The target is a DUF6883 domain-containing protein from Cytophagia.

Target sequence: MSLLPFGEKAIVSLEKLTEYVLSETHEEGKNKARVFRNLLEITKEDACKLKEMIQTAVLVNEAKEGKIDRFGKRYSVDFEVKSPTNEVVTIRTGWIVRNDSPYPNFVTCFVLKN

Starting antibody Fv, with heavy (HC) and light (LC) chains each numbered sequentially: VH: QVQLVQSGAEMKKPGASVKVSCKASGYISTTSFIHWVRQAPGQGLEWMGWIDLKLPLLNYAQKFQDWVTMTRDTSINTAYMELRLRSDDTAVYYCARAPLRIGRLVIEDWGQGTLVTVSS VL: DIQMTQSPSFLSASVGDRVTITCRASQGIRKYVAWYQQKPGKAPKLLIYAASNLHRGVPSRFGGSGSGTEFTLTISSLQPEDFATYYCQQNYKRPPTFGPGTKVEIK

Computed backbone of the complex, before any changes:
Amino acid sequence: MSLLPFGEKAIVSLEKLTEYVLSETHEEGKNKARVFRNLLEITKEDACKLKEMIQTAVLVNEAKEGKIDRFGKRYSVDFEVKSPTNEVVTIRTGWIVRNDSPYPNFVTCFVLKN
Amino acid sequence: QVQLVQSGAEMKKPGASVKVSCKASGYISTTSFIHWVRQAPGQGLEWMGWIDLKLPLLNYAQKFQDWVTMTRDTSINTAYMELRLRSDDTAVYYCARAPLRIGRLVIEDWGQGTLVTVSS
Amino acid sequence: DIQMTQSPSFLSASVGDRVTITCRASQGIRKYVAWYQQKPGKAPKLLIYAASNLHRGVPSRFGGSGSGTEFTLTISSLQPEDFATYYCQQNYKRPPTFGPGTKVEIK
């Protein structure tokens, strides 16, 4: 298993981080956003920091290959962070390399419990 | 151009802890990691983990994760490695910088090393 | 973990000799190999990265080659300052691992 293909050019939408991943009012994402706040003290105001963490993490952590479907090939990249209480917490990121581009696009991320 | 200056040698007994510091000076890019690598007397190099000085990112080597704690102080560009010592942990402990631009986990700059001697 | 081996473990050579050190990985690692030089009492120093790229400031008598599982470090004309221990390191997968070293001694 190797790194995310073209990870140095990975596309991470800041809007997806502010309006979905870290949105405590988003109908489908709010519970995961609260875990980011509760465990890591990461909120919408930290979206640029989280983006930078994700972009750095994909350069050094293995990618696991997922399904190939009509939209493209999917990958996940897990990475570890040090919490404000000095505990190690794992974040899972989801990616797609679409059929029309070689560059991975960020889909989502969330904190892994246990 | 980047210099890593480590804290001085330590003499400890089994069961004690040691905390080695590594201060980075010079240009530090946002994609540089500080690795910890040890070398027992007369032996080779063993990777212990890495920590980022800017972001809360790290990895521990699995064999060390239960008794090594890596921390940092971003305000003084200093990384720390704390180890609960066993009698076979005598080694030189190096911090080292790996900029991602020349390859994943390729170590470009090394600190001078910190000898930790464990004797009863 | 990917195991790295080196041969020979020890090498006696004279100034001016051509020296070749081999490193083998337990699985394919493409070109993700670095080479380090270490003198007694000193920290290691990067020589080669990505199997064949000479790090800045490293003399041109050093060269690296290989891919997959077998890699070589070559010193084309050994100089007095080249007597040291040489380590290969894979950086393909975590944990990055080092070879056991090749000590180059004066004959």

All structures and binding outcomes described here are computed predictions, not assay results.

The first design makes the replacement HC F33W in CDR-H1, where the phenylalanine packs against T56 and V60 of a target helix. It ranks far lower than the starting antibody, which remains the template. No reliable binding pose emerges, perhaps because the larger indole does not fit against the helix.

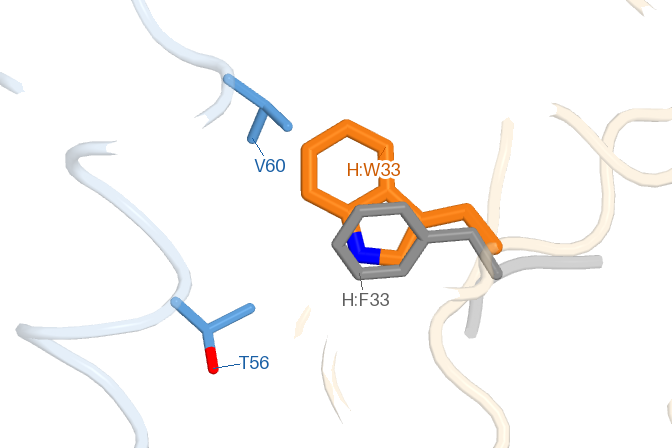
HC F33W is shown with target T56 and V60, with the old side chain gray, the new one orange and target residues blue. Throughout, dashed lines are the polar contacts of just the one model drawn; the description keeps to bonds found in a majority of the models.

HC A98G removes a methyl group from a CDR-H3 position with no lasting target contact. This is predicted to be advantageous and becomes the template. Glycine makes no steady contact either, so any benefit is probably indirect, possibly through greater backbone freedom in the loop.

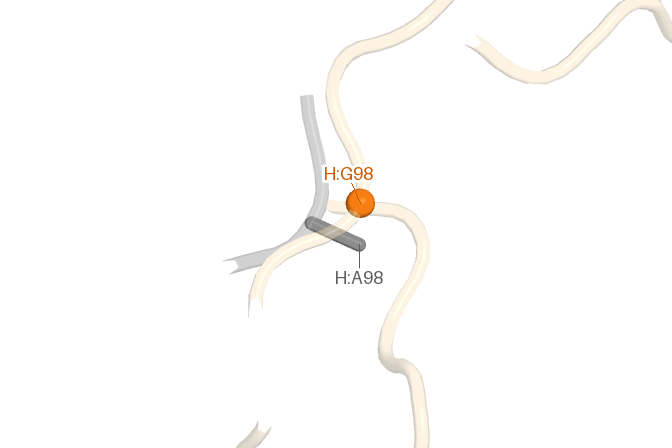
HC A98G is shown with no target residue near enough to draw.

The next design combines HC K54E with LC K93G/R94V. HC K54, in CDR-H2, forms a salt bridge with target E52, while LC K93 and R94, in CDR-L3, graze target E62 and N61, respectively. The combination is predicted to be severely damaging, and the antibody has no dependable pose. Turning the salt bridge into a pair of like charges is a plausible cause, though the LC replacements may contribute.

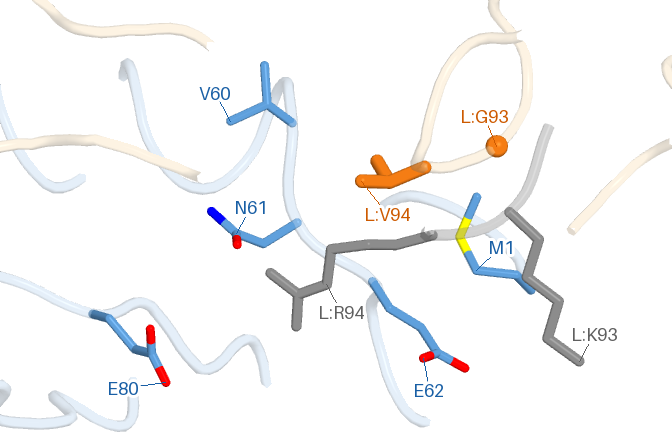
LC K93G/R94V is shown with target M1, V60, N61, E62 and E80.

HC W50L/L55K/L57I alters CDR-H2, where W50 rests on target V60, L55 on target E52 and M53, and L57 on target M53, T56 and F79. The design scores far below the template, with no convincing pose. Shrinking an aromatic, adding a charge and moving a side-chain branch could each disturb this largely nonpolar packing, but their effects cannot be separated.

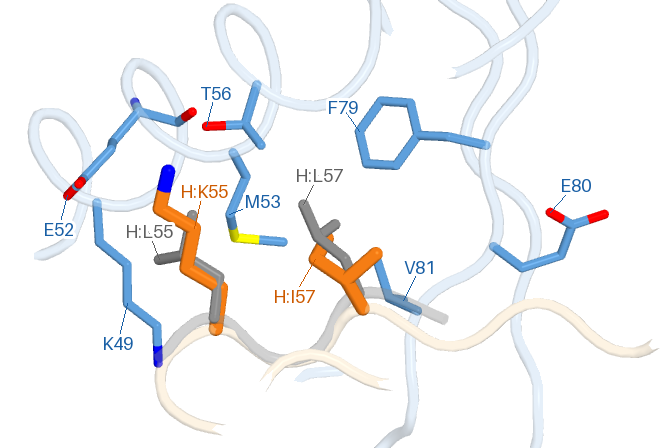
HC L55K/L57I is overlaid on the template's pose, with target K49, E52, M53, T56, F79, E80 and V81.

HC F33Y adds a hydroxyl to the ring lying against target T56 and V60. It is computed to be strongly unfavorable, and the pose is again uncertain. Together with the tryptophan result, this suggests a snug site with little room for extra bulk or a polar group.

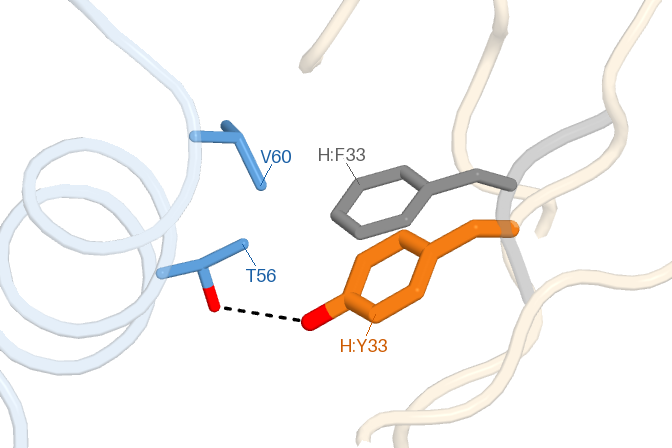
HC F33Y is shown with target T56 and V60.

HC T31K and LC Y32N replace residues in CDR-H1 and CDR-L1, neither of which touches the target consistently. The design ranks higher and is the new template. HC K31 brushes target Q55, T56 and L59, LC N32 makes no steady contact, and HC R104 now packs against target V60. The long lysine may help cover the helix, although neither replacement can be credited alone.

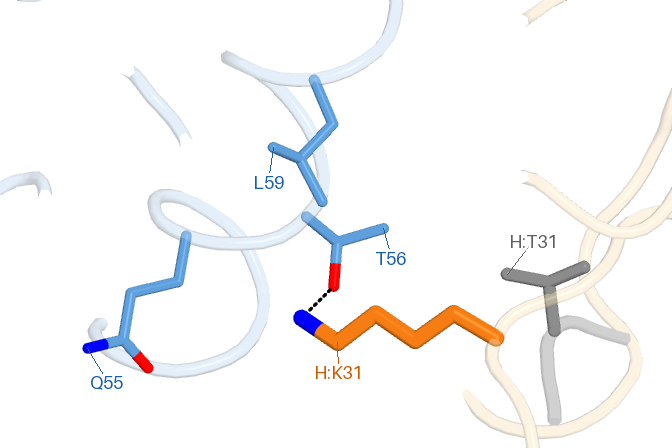
HC T31K is shown with target Q55, T56 and L59.

LC R94Y puts an aromatic ring in place of an arginine that lightly contacts target N61 and E80. On this template it is predicted to be very harmful. No trustworthy pose is found, so contacts cannot explain the result, though losing a positive charge near target E80 may matter.

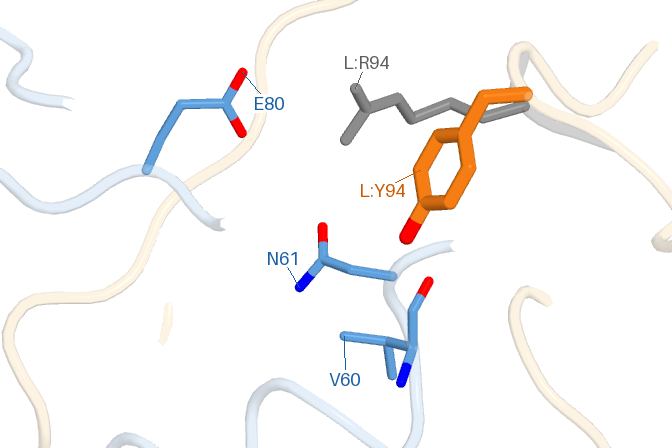
LC R94Y is overlaid on the template's pose, with target V60, N61 and E80.

Another design pairs HC K31Y with LC R94K. The HC lysine skims target Q55, T56 and L59, and the LC arginine skims target N61 and E80. The pair scores far below the template. HC Y31 packs against target T56 and L59, while LC K94 has no steady contact. Closer packing at one site therefore does not ensure a better design, and keeping the charge at LC 94 may not be enough.

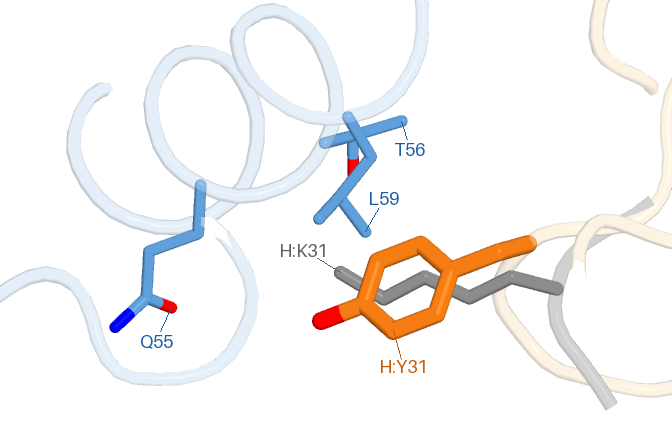
HC K31Y is shown with target Q55, T56 and L59.

In HC F33L/D52W/P56A, the outgoing F33 packs on target T56 and V60, and D52 has no stable contact. HC P56 sits against target K49 and M53 and shares a backbone hydrogen bond with target K82. The design ranks far lower and lacks a credible pose. Losing the aromatic ring, crowding CDR-H2 with tryptophan or relaxing the proline's backbone constraint could each be responsible.

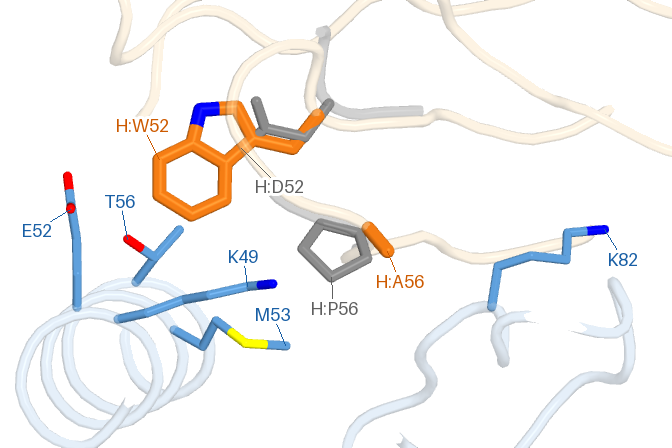
HC D52W/P56A is shown with target K49, E52, M53, T56 and K82.

HC D52N/L100I is next combined with LC R94Y. HC D52 has no regular partner, HC L100 in CDR-H3 packs against target L59 and V60, and LC R94 grazes target N61 and E80. The combination is predicted to be helpful and becomes the template.

HC N52 lightly touches target T56, and HC I100 keeps the leucine's partners. LC Y94 packs against target M1 and hydrogen-bonds to the backbone of target V60. Elsewhere, HC T30 gains packing and a hydrogen bond with target E52, and HC L55 reaches target T56, while HC N59 loses its hydrogen bond to target E80. Since LC R94Y alone ranks far lower, its effect apparently depends on one or both HC replacements. Removing a negative charge near the helix bearing target E52 may let the antibody settle differently.

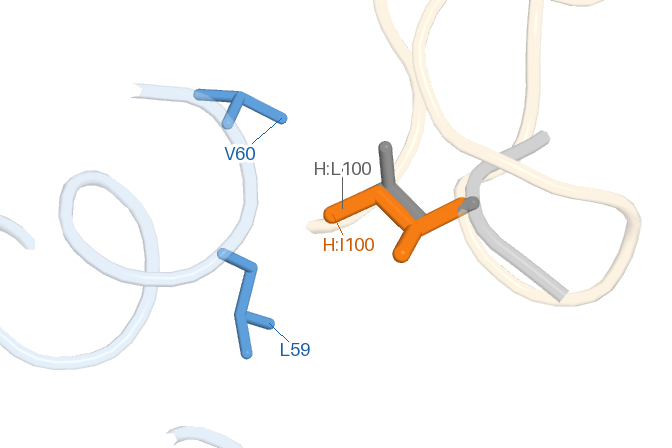
HC L100I is shown with target L59 and V60.

HC L58Y and LC K93H replace a leucine lying along the target strand at E80, V81 and K82, and a lysine that just reaches target M1. This design scores below the template. HC Y58 extends to target V88, and LC H93 packs on target M1 and hydrogen-bonds to its backbone. However, HC L57 loses contact with target M53, and the HC M70 backbone loses its hydrogen bond to target K82. The new contacts may come at the expense of more useful ones.

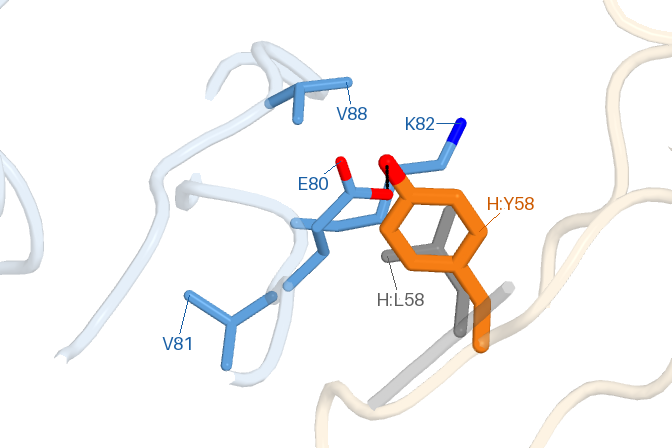
HC L58Y is shown with target E80, V81, K82 and V88.

HC L57M/R104Y comes with LC Y94K. HC L57 packs against target M53, T56 and F79, and HC R104 against target M1, L3 and V60. LC Y94 contacts target M1 and the V60 backbone. The result is computed to be highly unfavorable. HC M57 retains the leucine's partners and adds target A57, but neither HC Y104 nor LC K94 holds a steady contact. Losing coverage around target M1 and V60 is the likeliest explanation.

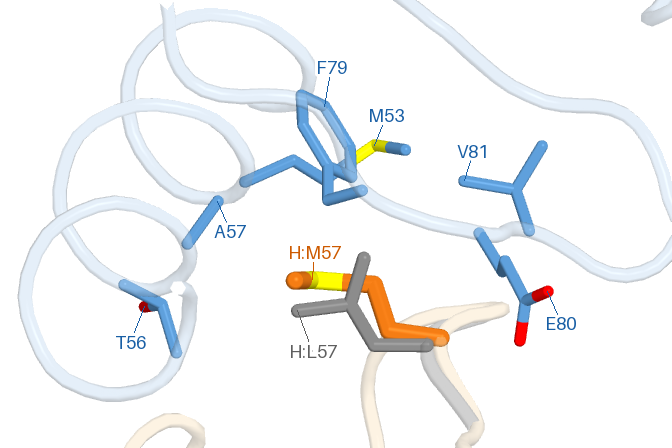
HC L57M is shown with target M53, T56, A57, F79, E80 and V81.

With HC N59S and LC Y94L, the residues replaced are an asparagine grazing target N61 and E80, and the tyrosine that packs on target M1 and bonds to the V60 backbone. The design ranks lower. HC S59 hydrogen-bonds to target E80, but LC L94 only brushes target V60 and N61. The serine's bond probably does not make up for the lost ring and hydroxyl.

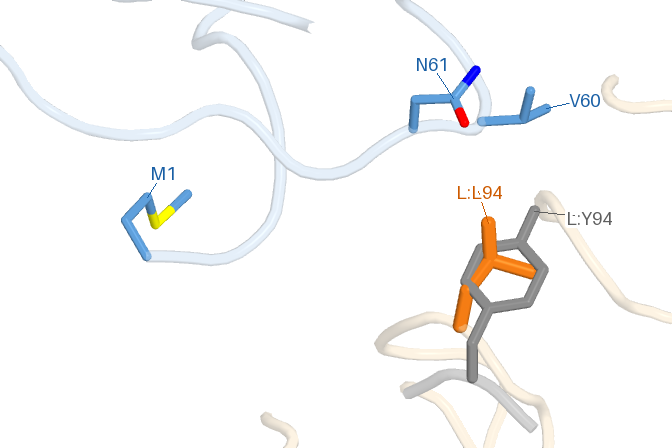
LC Y94L is shown with target M1, V60 and N61.

HC F33E/P56R is joined by LC K93R. HC F33 covers target T56 and V60, HC P56 meets target K49, M53 and K82, and LC K93 makes slight contact with target M1. The design is predicted to be severely damaging and yields no reliable pose. A carboxylate against valine and an arginine among target lysines both look ill suited, though neither is tested alone.

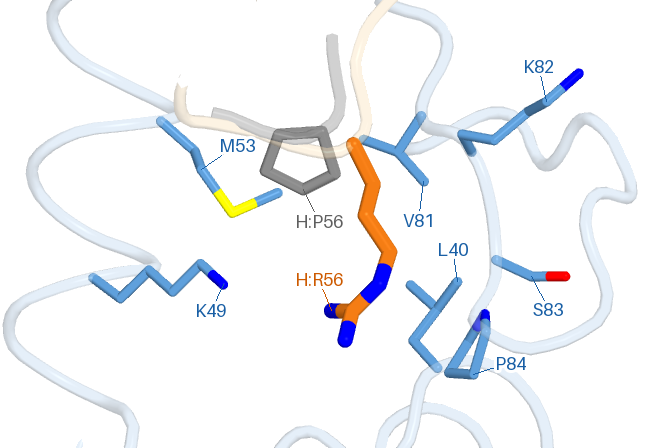
HC P56R is overlaid on the template's pose, with target L40, K49, M53, V81, K82, S83 and P84.

The best design carries HC T31K/D52N/A98G/L100I and LC Y32N/R94Y. It ranks far higher than the starting antibody, and its interface is predicted with confidence.

Its sequence is: VH: QVQLVQSGAEMKKPGASVKVSCKASGYISTKSFIHWVRQAPGQGLEWMGWINLKLPLLNYAQKFQDWVTMTRDTSINTAYMELRLRSDDTAVYYCARGPIRIGRLVIEDWGQGTLVTVSS VL: DIQMTQSPSFLSASVGDRVTITCRASQGIRKNVAWYQQKPGKAPKLLIYAASNLHRGVPSRFGGSGSGTEFTLTISSLQPEDFATYYCQQNYKYPPTFGPGTKVEIK

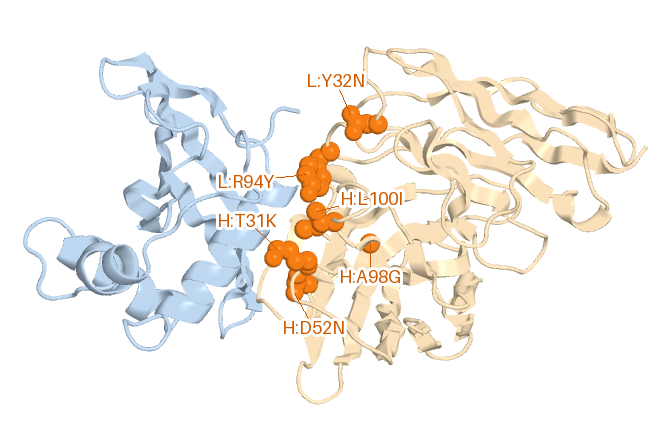
The final complex shows the target in pale blue, the antibody in pale orange and the side chains that differ from the start as orange spheres.

The predictions favor close nonpolar packing over the target helix at M53, T56, L59 and V60. This comes from phenylalanine at HC 33, tryptophan at HC 50, leucines at HC 55 and 57, and an aliphatic side chain at HC 100. Along the target strand, they favor keeping leucine at HC 58 and the hydrogen bonds to target K82 from HC Y60 and the backbones of HC P56 and M70.

At the edges, the favored design has HC T30 bonding to target E52, HC K31 against target L59, and the long HC R104 across target M1, L3 and V60. LC Y92 and Y94 hydrogen-bond to the backbones of target M1 and V60, respectively, but Y94 is favored only in the company of HC N52 and I100. Glycine is preferred to alanine at HC 98 despite making no steady contact.

The predictions argue most directly against enlarging HC F33. On the weaker evidence of combined replacements, they also discourage an acid at HC 54 facing target E52, new charges in the nonpolar patch, replacing HC P56, and gaining peripheral contacts at the cost of those around target M53, V60 and K82.